A nanobody against a cupin from Pseudomonadota

Our starting design was a nanobody of 112 residues, modelled against a cupin from Pseudomonadota. It used all three CDR loops and part of its framework to cover a patch made mostly of the target's loops.

The target sequence: MHSLHLLAFSFAACLQPVGLAYAEPAKESHTAVYELEWAQTPFGPEAAPVAGDFTNGQHITYIKFPAGMVTPVHTHSTDYVGVVITGVTRHWLPGKPESKKILPAGSHWAIPANIDHVSECLSGVECVMAIYQDAAFDFVPKAD

The starting nanobody: EVQLVESGGGLVQAGGSLRLSCVASGIINDDLWLAWYRQPPGNERDWVATIYKDVTMYADSVKGRFTVSRDNAKNTLYLQMNSLEPEDTATYYCWDWDRDIWGQGTLVTVSS

This is the structural model for those sequences.
Amino acid sequence: MHSLHLLAFSFAACLQPVGLAYAEPAKESHTAVYELEWAQTPFGPEAAPVAGDFTNGQHITYIKFPAGMVTPVHTHSTDYVGVVITGVTRHWLPGKPESKKILPAGSHWAIPANIDHVSECLSGVECVMAIYQDAAFDFVPKAD
Amino acid sequence: EVQLVESGGGLVQAGGSLRLSCVASGIINDDLWLAWYRQPPGNERDWVATIYKDVTMYADSVKGRFTVSRDNAKNTLYLQMNSLEPEDTATYYCWDWDRDIWGQGTLVTVSS
């Protein structure tokens, strides 16, 4: 009588080499608007990735503001450029009235690192913007 | 391991007030992004309010009526809701974004 014991071998390689970090090669991709993966953020807006991961390094990210949203005065640790996809926005600096230009869809703006600004969705519908940064996104609000 | 438990929901008349609590089983401190969300019946979950350090932020629909606060000694997040409207009827959830933990929710029903 022979008992066959099928053991699932889990090789926990305690230490693998080591010298090889794999970056996945860039690949062709196509994503329709209805395939976007929106995630909630604690800042109020939703975010969807376009390229990279906005929590971890260089990225392009869609940001969706509820209609009528106005941020507190805030900064980011990294320069950013934005493009308006949907809605009507304004991205302005306290003390600079000329920066209160209304930016409809197709417009773009840029704000350097550590510059106080306010972002608004002025339209009666939500605003979608694409932002680009060389490093991870952060949100540094000013206390009232 | 950390759990969030909301309480303080119930039935209230329009114009009334409620205070919601969100008790954490672990440490709550100033370095956490803590938020309230709500889900109206048959709808998606909507952002309500957020607290981080001494900064608070609110959705337009609740500004001036709702106040978010935190008591670190009690590991508790609060939502004071005043001048309640029928449109505020929802299940209210707290969220610890840094740990990606949601509470199970507390139902608020505002009658006209």

The target's P42 and F43 lay among the binder's W33, W47, W95 and W97, while the binder's Y37 and T50 hydrogen-bonded to the target backbone. Alongside, CDR2 covered the target's P72, F139 and P141. Every structure and binding effect here came from a prediction model, with nothing measured at the bench. Each mutant was made from, and compared with, the best design so far, which we'll call the baseline.

1. We began with W to V at position 33 and D to N at position 100. W33 lay against the target's P42, F43, F139 and P141, whereas D100 had no steady partner. The predicted effect was negative, and the mutant could not be placed reliably. Valine was probably too small to span that surface, though the two mutations were not separated here.

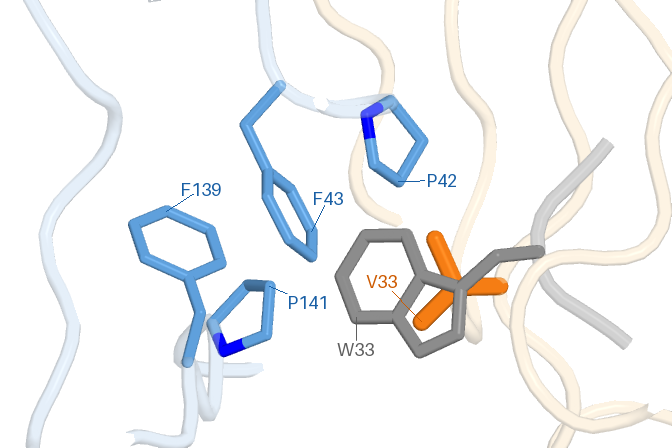
W to V at position 33, with the old side chain in gray, the new in orange, and target P42, F43, F139 and P141 in blue. Here and below, any dashes link polar atoms that lie close in one sampled model; the discussion ignores those that don't recur across predictions.

2. Next came N to F at position 29 and W to A at position 97. N29 made no consistent contact, and W97 rested on the target's P42 and F43. The pair was predicted to diminish binding. No dependable pose emerged, perhaps because alanine left those rings uncovered, although F29 may have contributed.

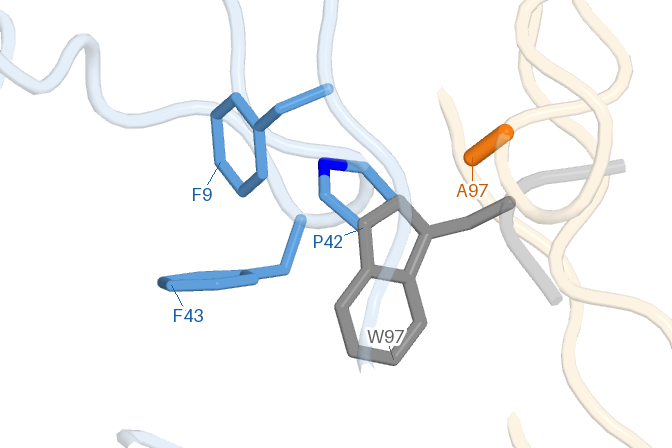
W to A at position 97, near target F9, P42 and F43.

3. This mutant combined T to E at position 50 with Y to N at position 52. T50 touched the target's P42 and hydrogen-bonded to its backbone, while Y52 leaned on P141. The predicted effect was negative, with the placement uncertain. A charge in a nonpolar spot or the loss of a ring could each explain it.

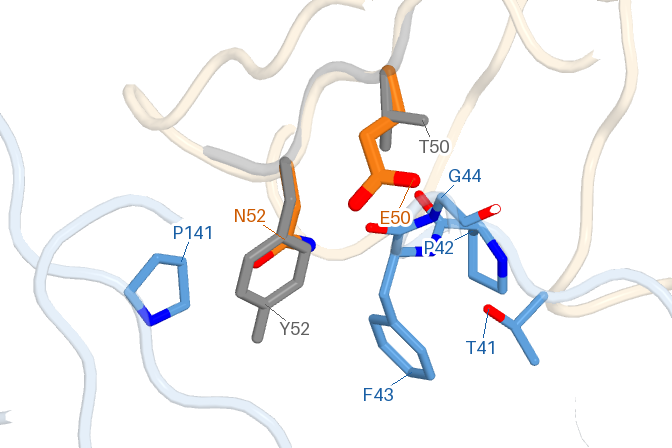
T to E at position 50 and Y to N at position 52, overlaid on the earlier pose by target P42, F43 and P141.

4. Then we had W to F at position 33, where tryptophan bridged the target's P42 and F43 to its F139 and P141. This was predicted to diminish binding. The complex was poorly defined, suggesting that a smaller aromatic ring could not reach across both loops as well.

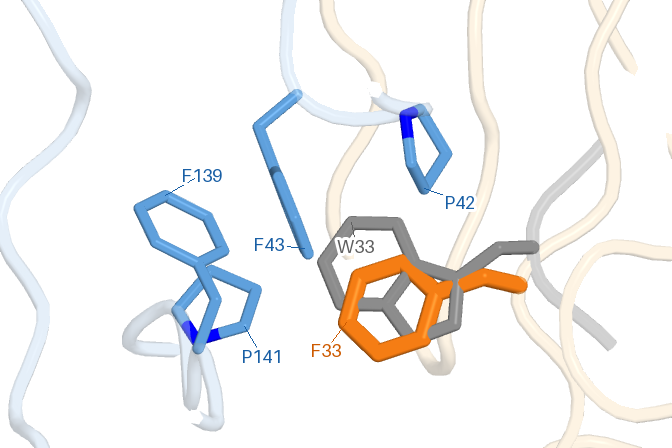
W to F at position 33, among target P42, F43, F139 and P141.

5. D to P at position 54 replaced a CDR2 residue that only grazed the target's A143. The predicted effect was negative, and no clear pose remained. So faint a contact explains little, but proline may have strained the loop.

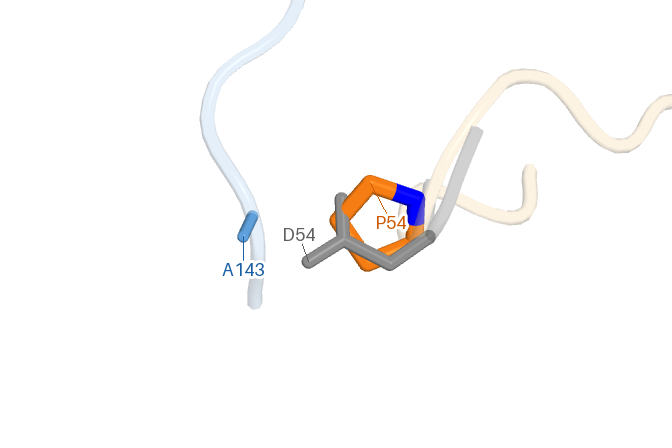
D to P at position 54, beside target A143.

6. Y to W at position 52 exchanged the ring lying on the target's P141. It was predicted to boost binding, and this mutant became the baseline. W52 still lay on P141, while the binder's Y37 gained a hydrogen bond to the target's Q40 and the binder's V55 reached K142. Proline packs well against aromatic faces, so the broader indole plausibly gave it a better seat.

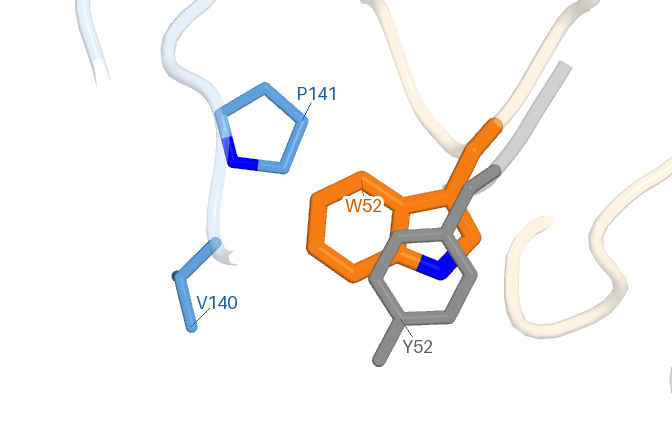
Y to W at position 52, beside target V140 and P141.

7. With W52 carried forward, we had T to V at position 50 and D to S at position 98. T50 hydrogen-bonded to the backbone of the target's P42, and D98 brushed its H2. The predicted effect was strongly negative, leaving no trustworthy pose. Valine has threonine's shape without its hydroxyl, so the lost bond is a suspect, but so is the mutation at 98.

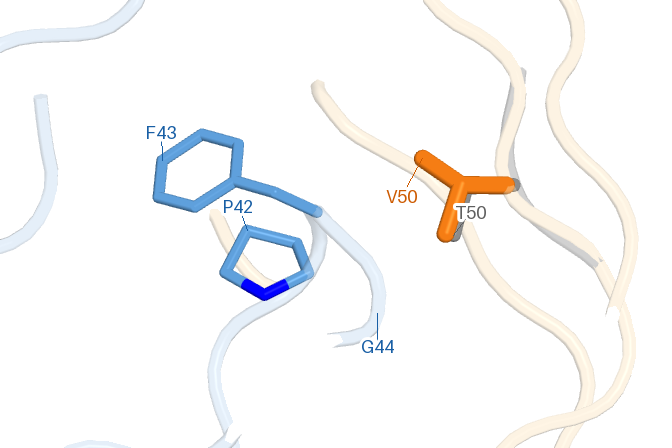
T to V at position 50, overlaid on the earlier pose by target P42, F43 and G44.

8. Here the mutation was D to E at both position 54 and position 100. The first had skimmed the target's A143, and the second had no regular contact. Together they were predicted to diminish binding sharply, and the placement became doubtful. Charge was preserved, so side-chain length or loop shape may have mattered.

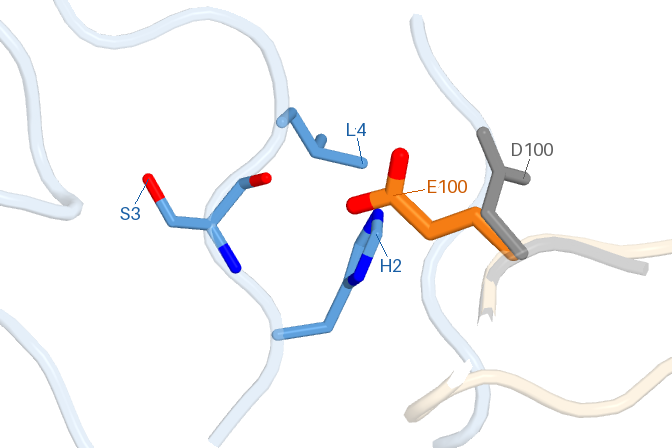
D to E at position 100, overlaid on the earlier pose near target H2, S3 and L4.

9. W to V at position 33 now came alone, replacing the ring against the target's P42, F43, F139 and P141. The predicted effect was strongly negative. The nanobody found no settled position, which supported the idea that this spot needed a broad side chain.

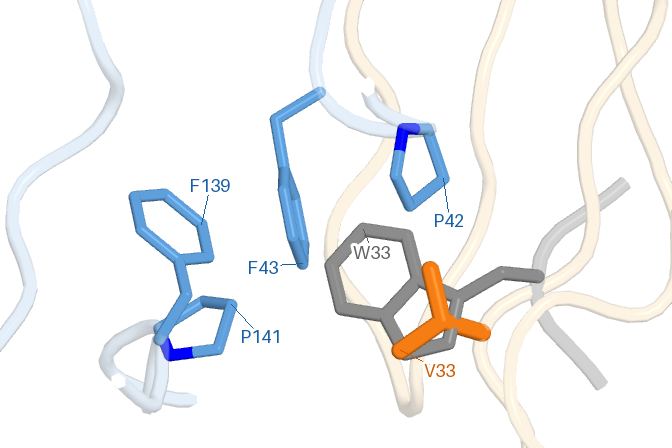
W to V at position 33, facing target P42, F43, F139 and P141.

10. W to G at position 52 replaced the side chain covering the target's P141. This was predicted to diminish binding greatly, with no reliable pose. Glycine presumably left the proline bare and may also have loosened CDR2.

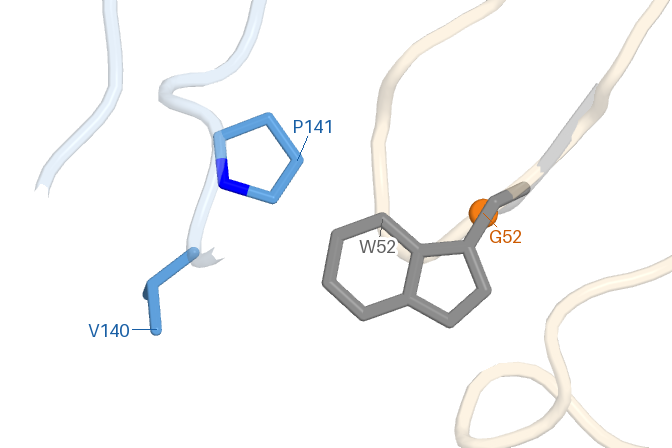
W to G at position 52, next to target V140 and P141.

11. D to L at position 54 came with D to Y at position 100. Between them, the aspartates had offered only D54's light touch on the target's A143. The predicted effect was strongly negative, and the arrangement was unresolved. The contacts don't account for this result.

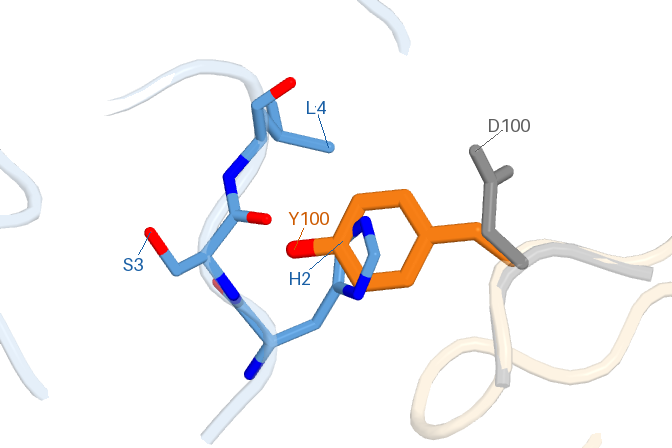
D to Y at position 100, overlaid on the earlier pose near target H2, S3 and L4.

12. D to V at position 98 altered a CDR3 residue just within reach of the target's H2. It was predicted to diminish binding severely. The mutant could not be positioned with confidence, hinting that aspartate supported the loop's own shape.

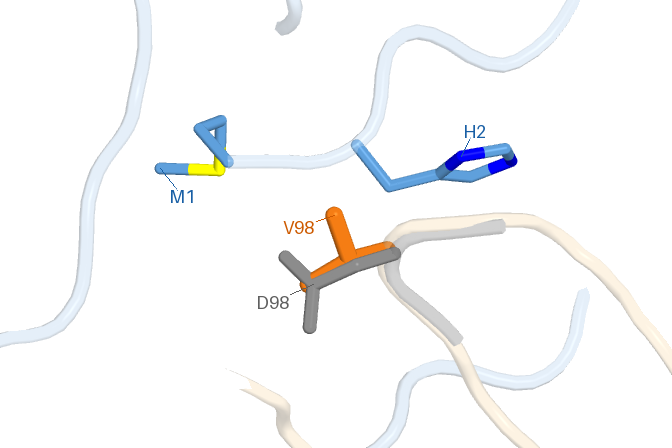
D to V at position 98, near target M1 and H2.

13. We then saw W to F at position 97, where the baseline's tryptophan touched the target's M1, H2 and P42. The predicted effect was negative. F97 kept only P42, and the binder's W33 lost contact with the target's F43. The smaller ring apparently filled this edge less well.

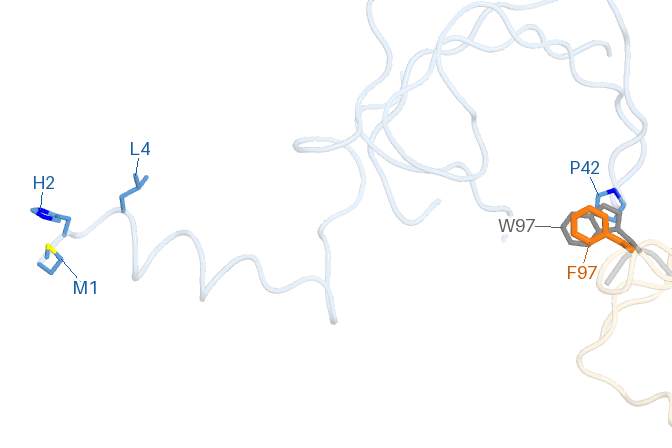
W to F at position 97, with target M1, H2, L4 and P42.

14. D to P at position 98 returned us to the residue grazing the target's H2. The predicted effect was strongly negative, without a credible pose. Like valine, proline is nonpolar and restricts the backbone, so both may have disturbed CDR3.

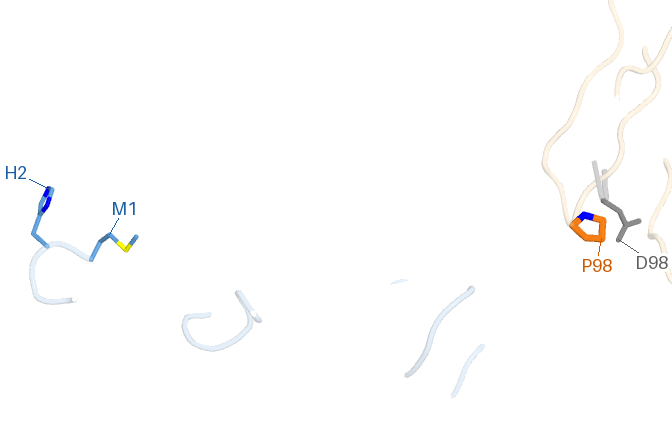
D to P at position 98, near target M1 and H2.

15. This mutant paired M to W at position 57 with D to N at position 100. M57 sat against the target's F43, P72 and F139, while D100 had no lasting contact. The pair was predicted to boost binding greatly and became the baseline. W57 kept methionine's partners, added P141 and hydrogen-bonded to the backbone of F43. The binder's V55 gained the target's P72, though its Y37 lost the hydrogen bond to Q40. Since N100 still had no steady partner, the indole's breadth and donor NH are the likelier explanation, but neither mutation was tested alone.

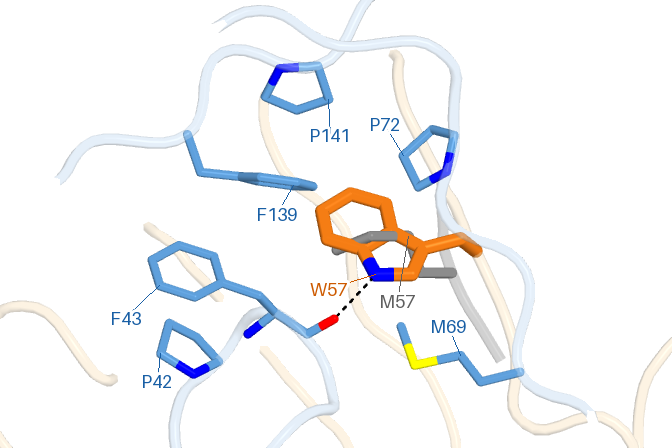
M to W at position 57, among target F43, P72, F139 and P141.

16. On that baseline came V to W at position 55 and W to Y at position 57. V55 touched the target's P72, P141, K142 and A143, and W57 held F43, P72, F139 and P141. The predicted effect was strongly negative, and the pose was uncertain. Crowding at 55 or loss of the indole's fit at 57 could have been responsible.

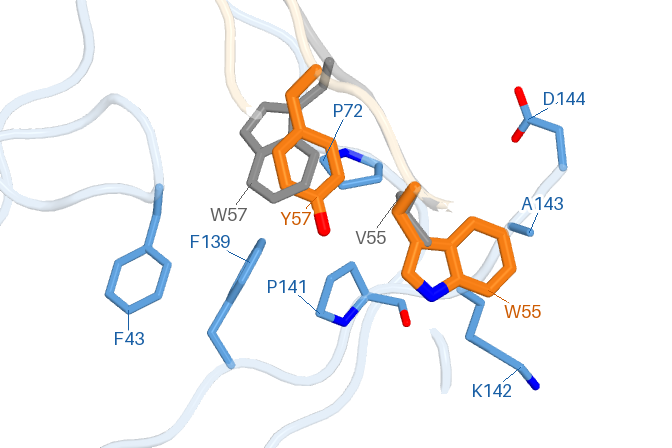
V to W at position 55 and W to Y at position 57, overlaid on the earlier pose by target F43, P72, F139 and P141 to D144.

17. W to F at position 33 was joined by V to L at position 55. W33 spanned the target's P42, F43, F139 and P141, while V55 met P72 and P141 through A143. These mutations were predicted to diminish binding substantially. F33 kept the same partners, but L55 lost P72 and K142. The binder's W57 also lost P141, although its W97 gained F43. Leucine may have shifted CDR2, yet F33 had been unfavorable alone, so both may have contributed.

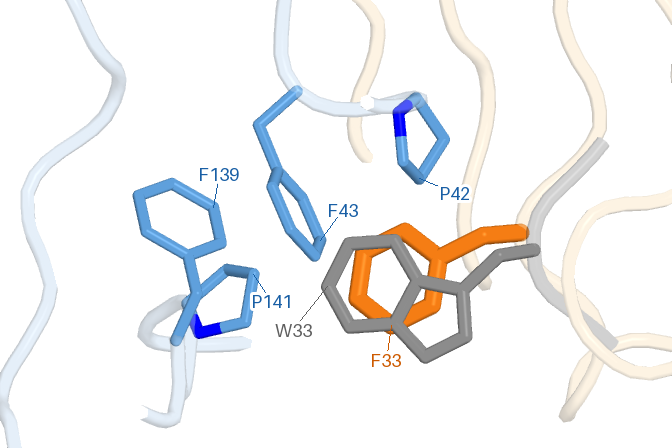
W to F at position 33, against target P42, F43, F139 and P141.

The best design overall was mutant 15, carrying Y to W at position 52, M to W at position 57 and D to N at position 100. Relative to the start, the predicted effect was strongly positive, and the interface was modelled with moderate confidence.

Its sequence: EVQLVESGGGLVQAGGSLRLSCVASGIINDDLWLAWYRQPPGNERDWVATIWKDVTWYADSVKGRFTVSRDNAKNTLYLQMNSLEPEDTATYYCWDWDRNIWGQGTLVTVSS

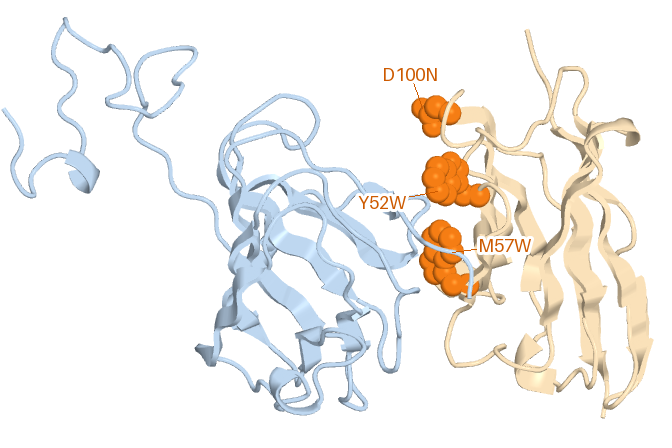
The final complex, with the target in pale blue, the binder in pale orange and the side chains changed from the start as orange spheres.

So what does this target want? The predictions favored broad aromatic side chains over its P42, F43, P72, F139 and P141: tryptophan at binder positions 33, 52 and 97, and probably at 57, where it also bonded to the backbone. The best model kept W47 and W95 for packing, Y37 and T50 for backbone hydrogen bonds, and a compact valine at 55, though none of these was varied alone. The predictions argued against shrinking the tryptophans at 33, 52 and 97 and, less directly, against adding bulk at 55 or removing the hydroxyl at 50. They also favored keeping the binder's D54 and D98, which hardly met the target but may have helped shape the loops that did.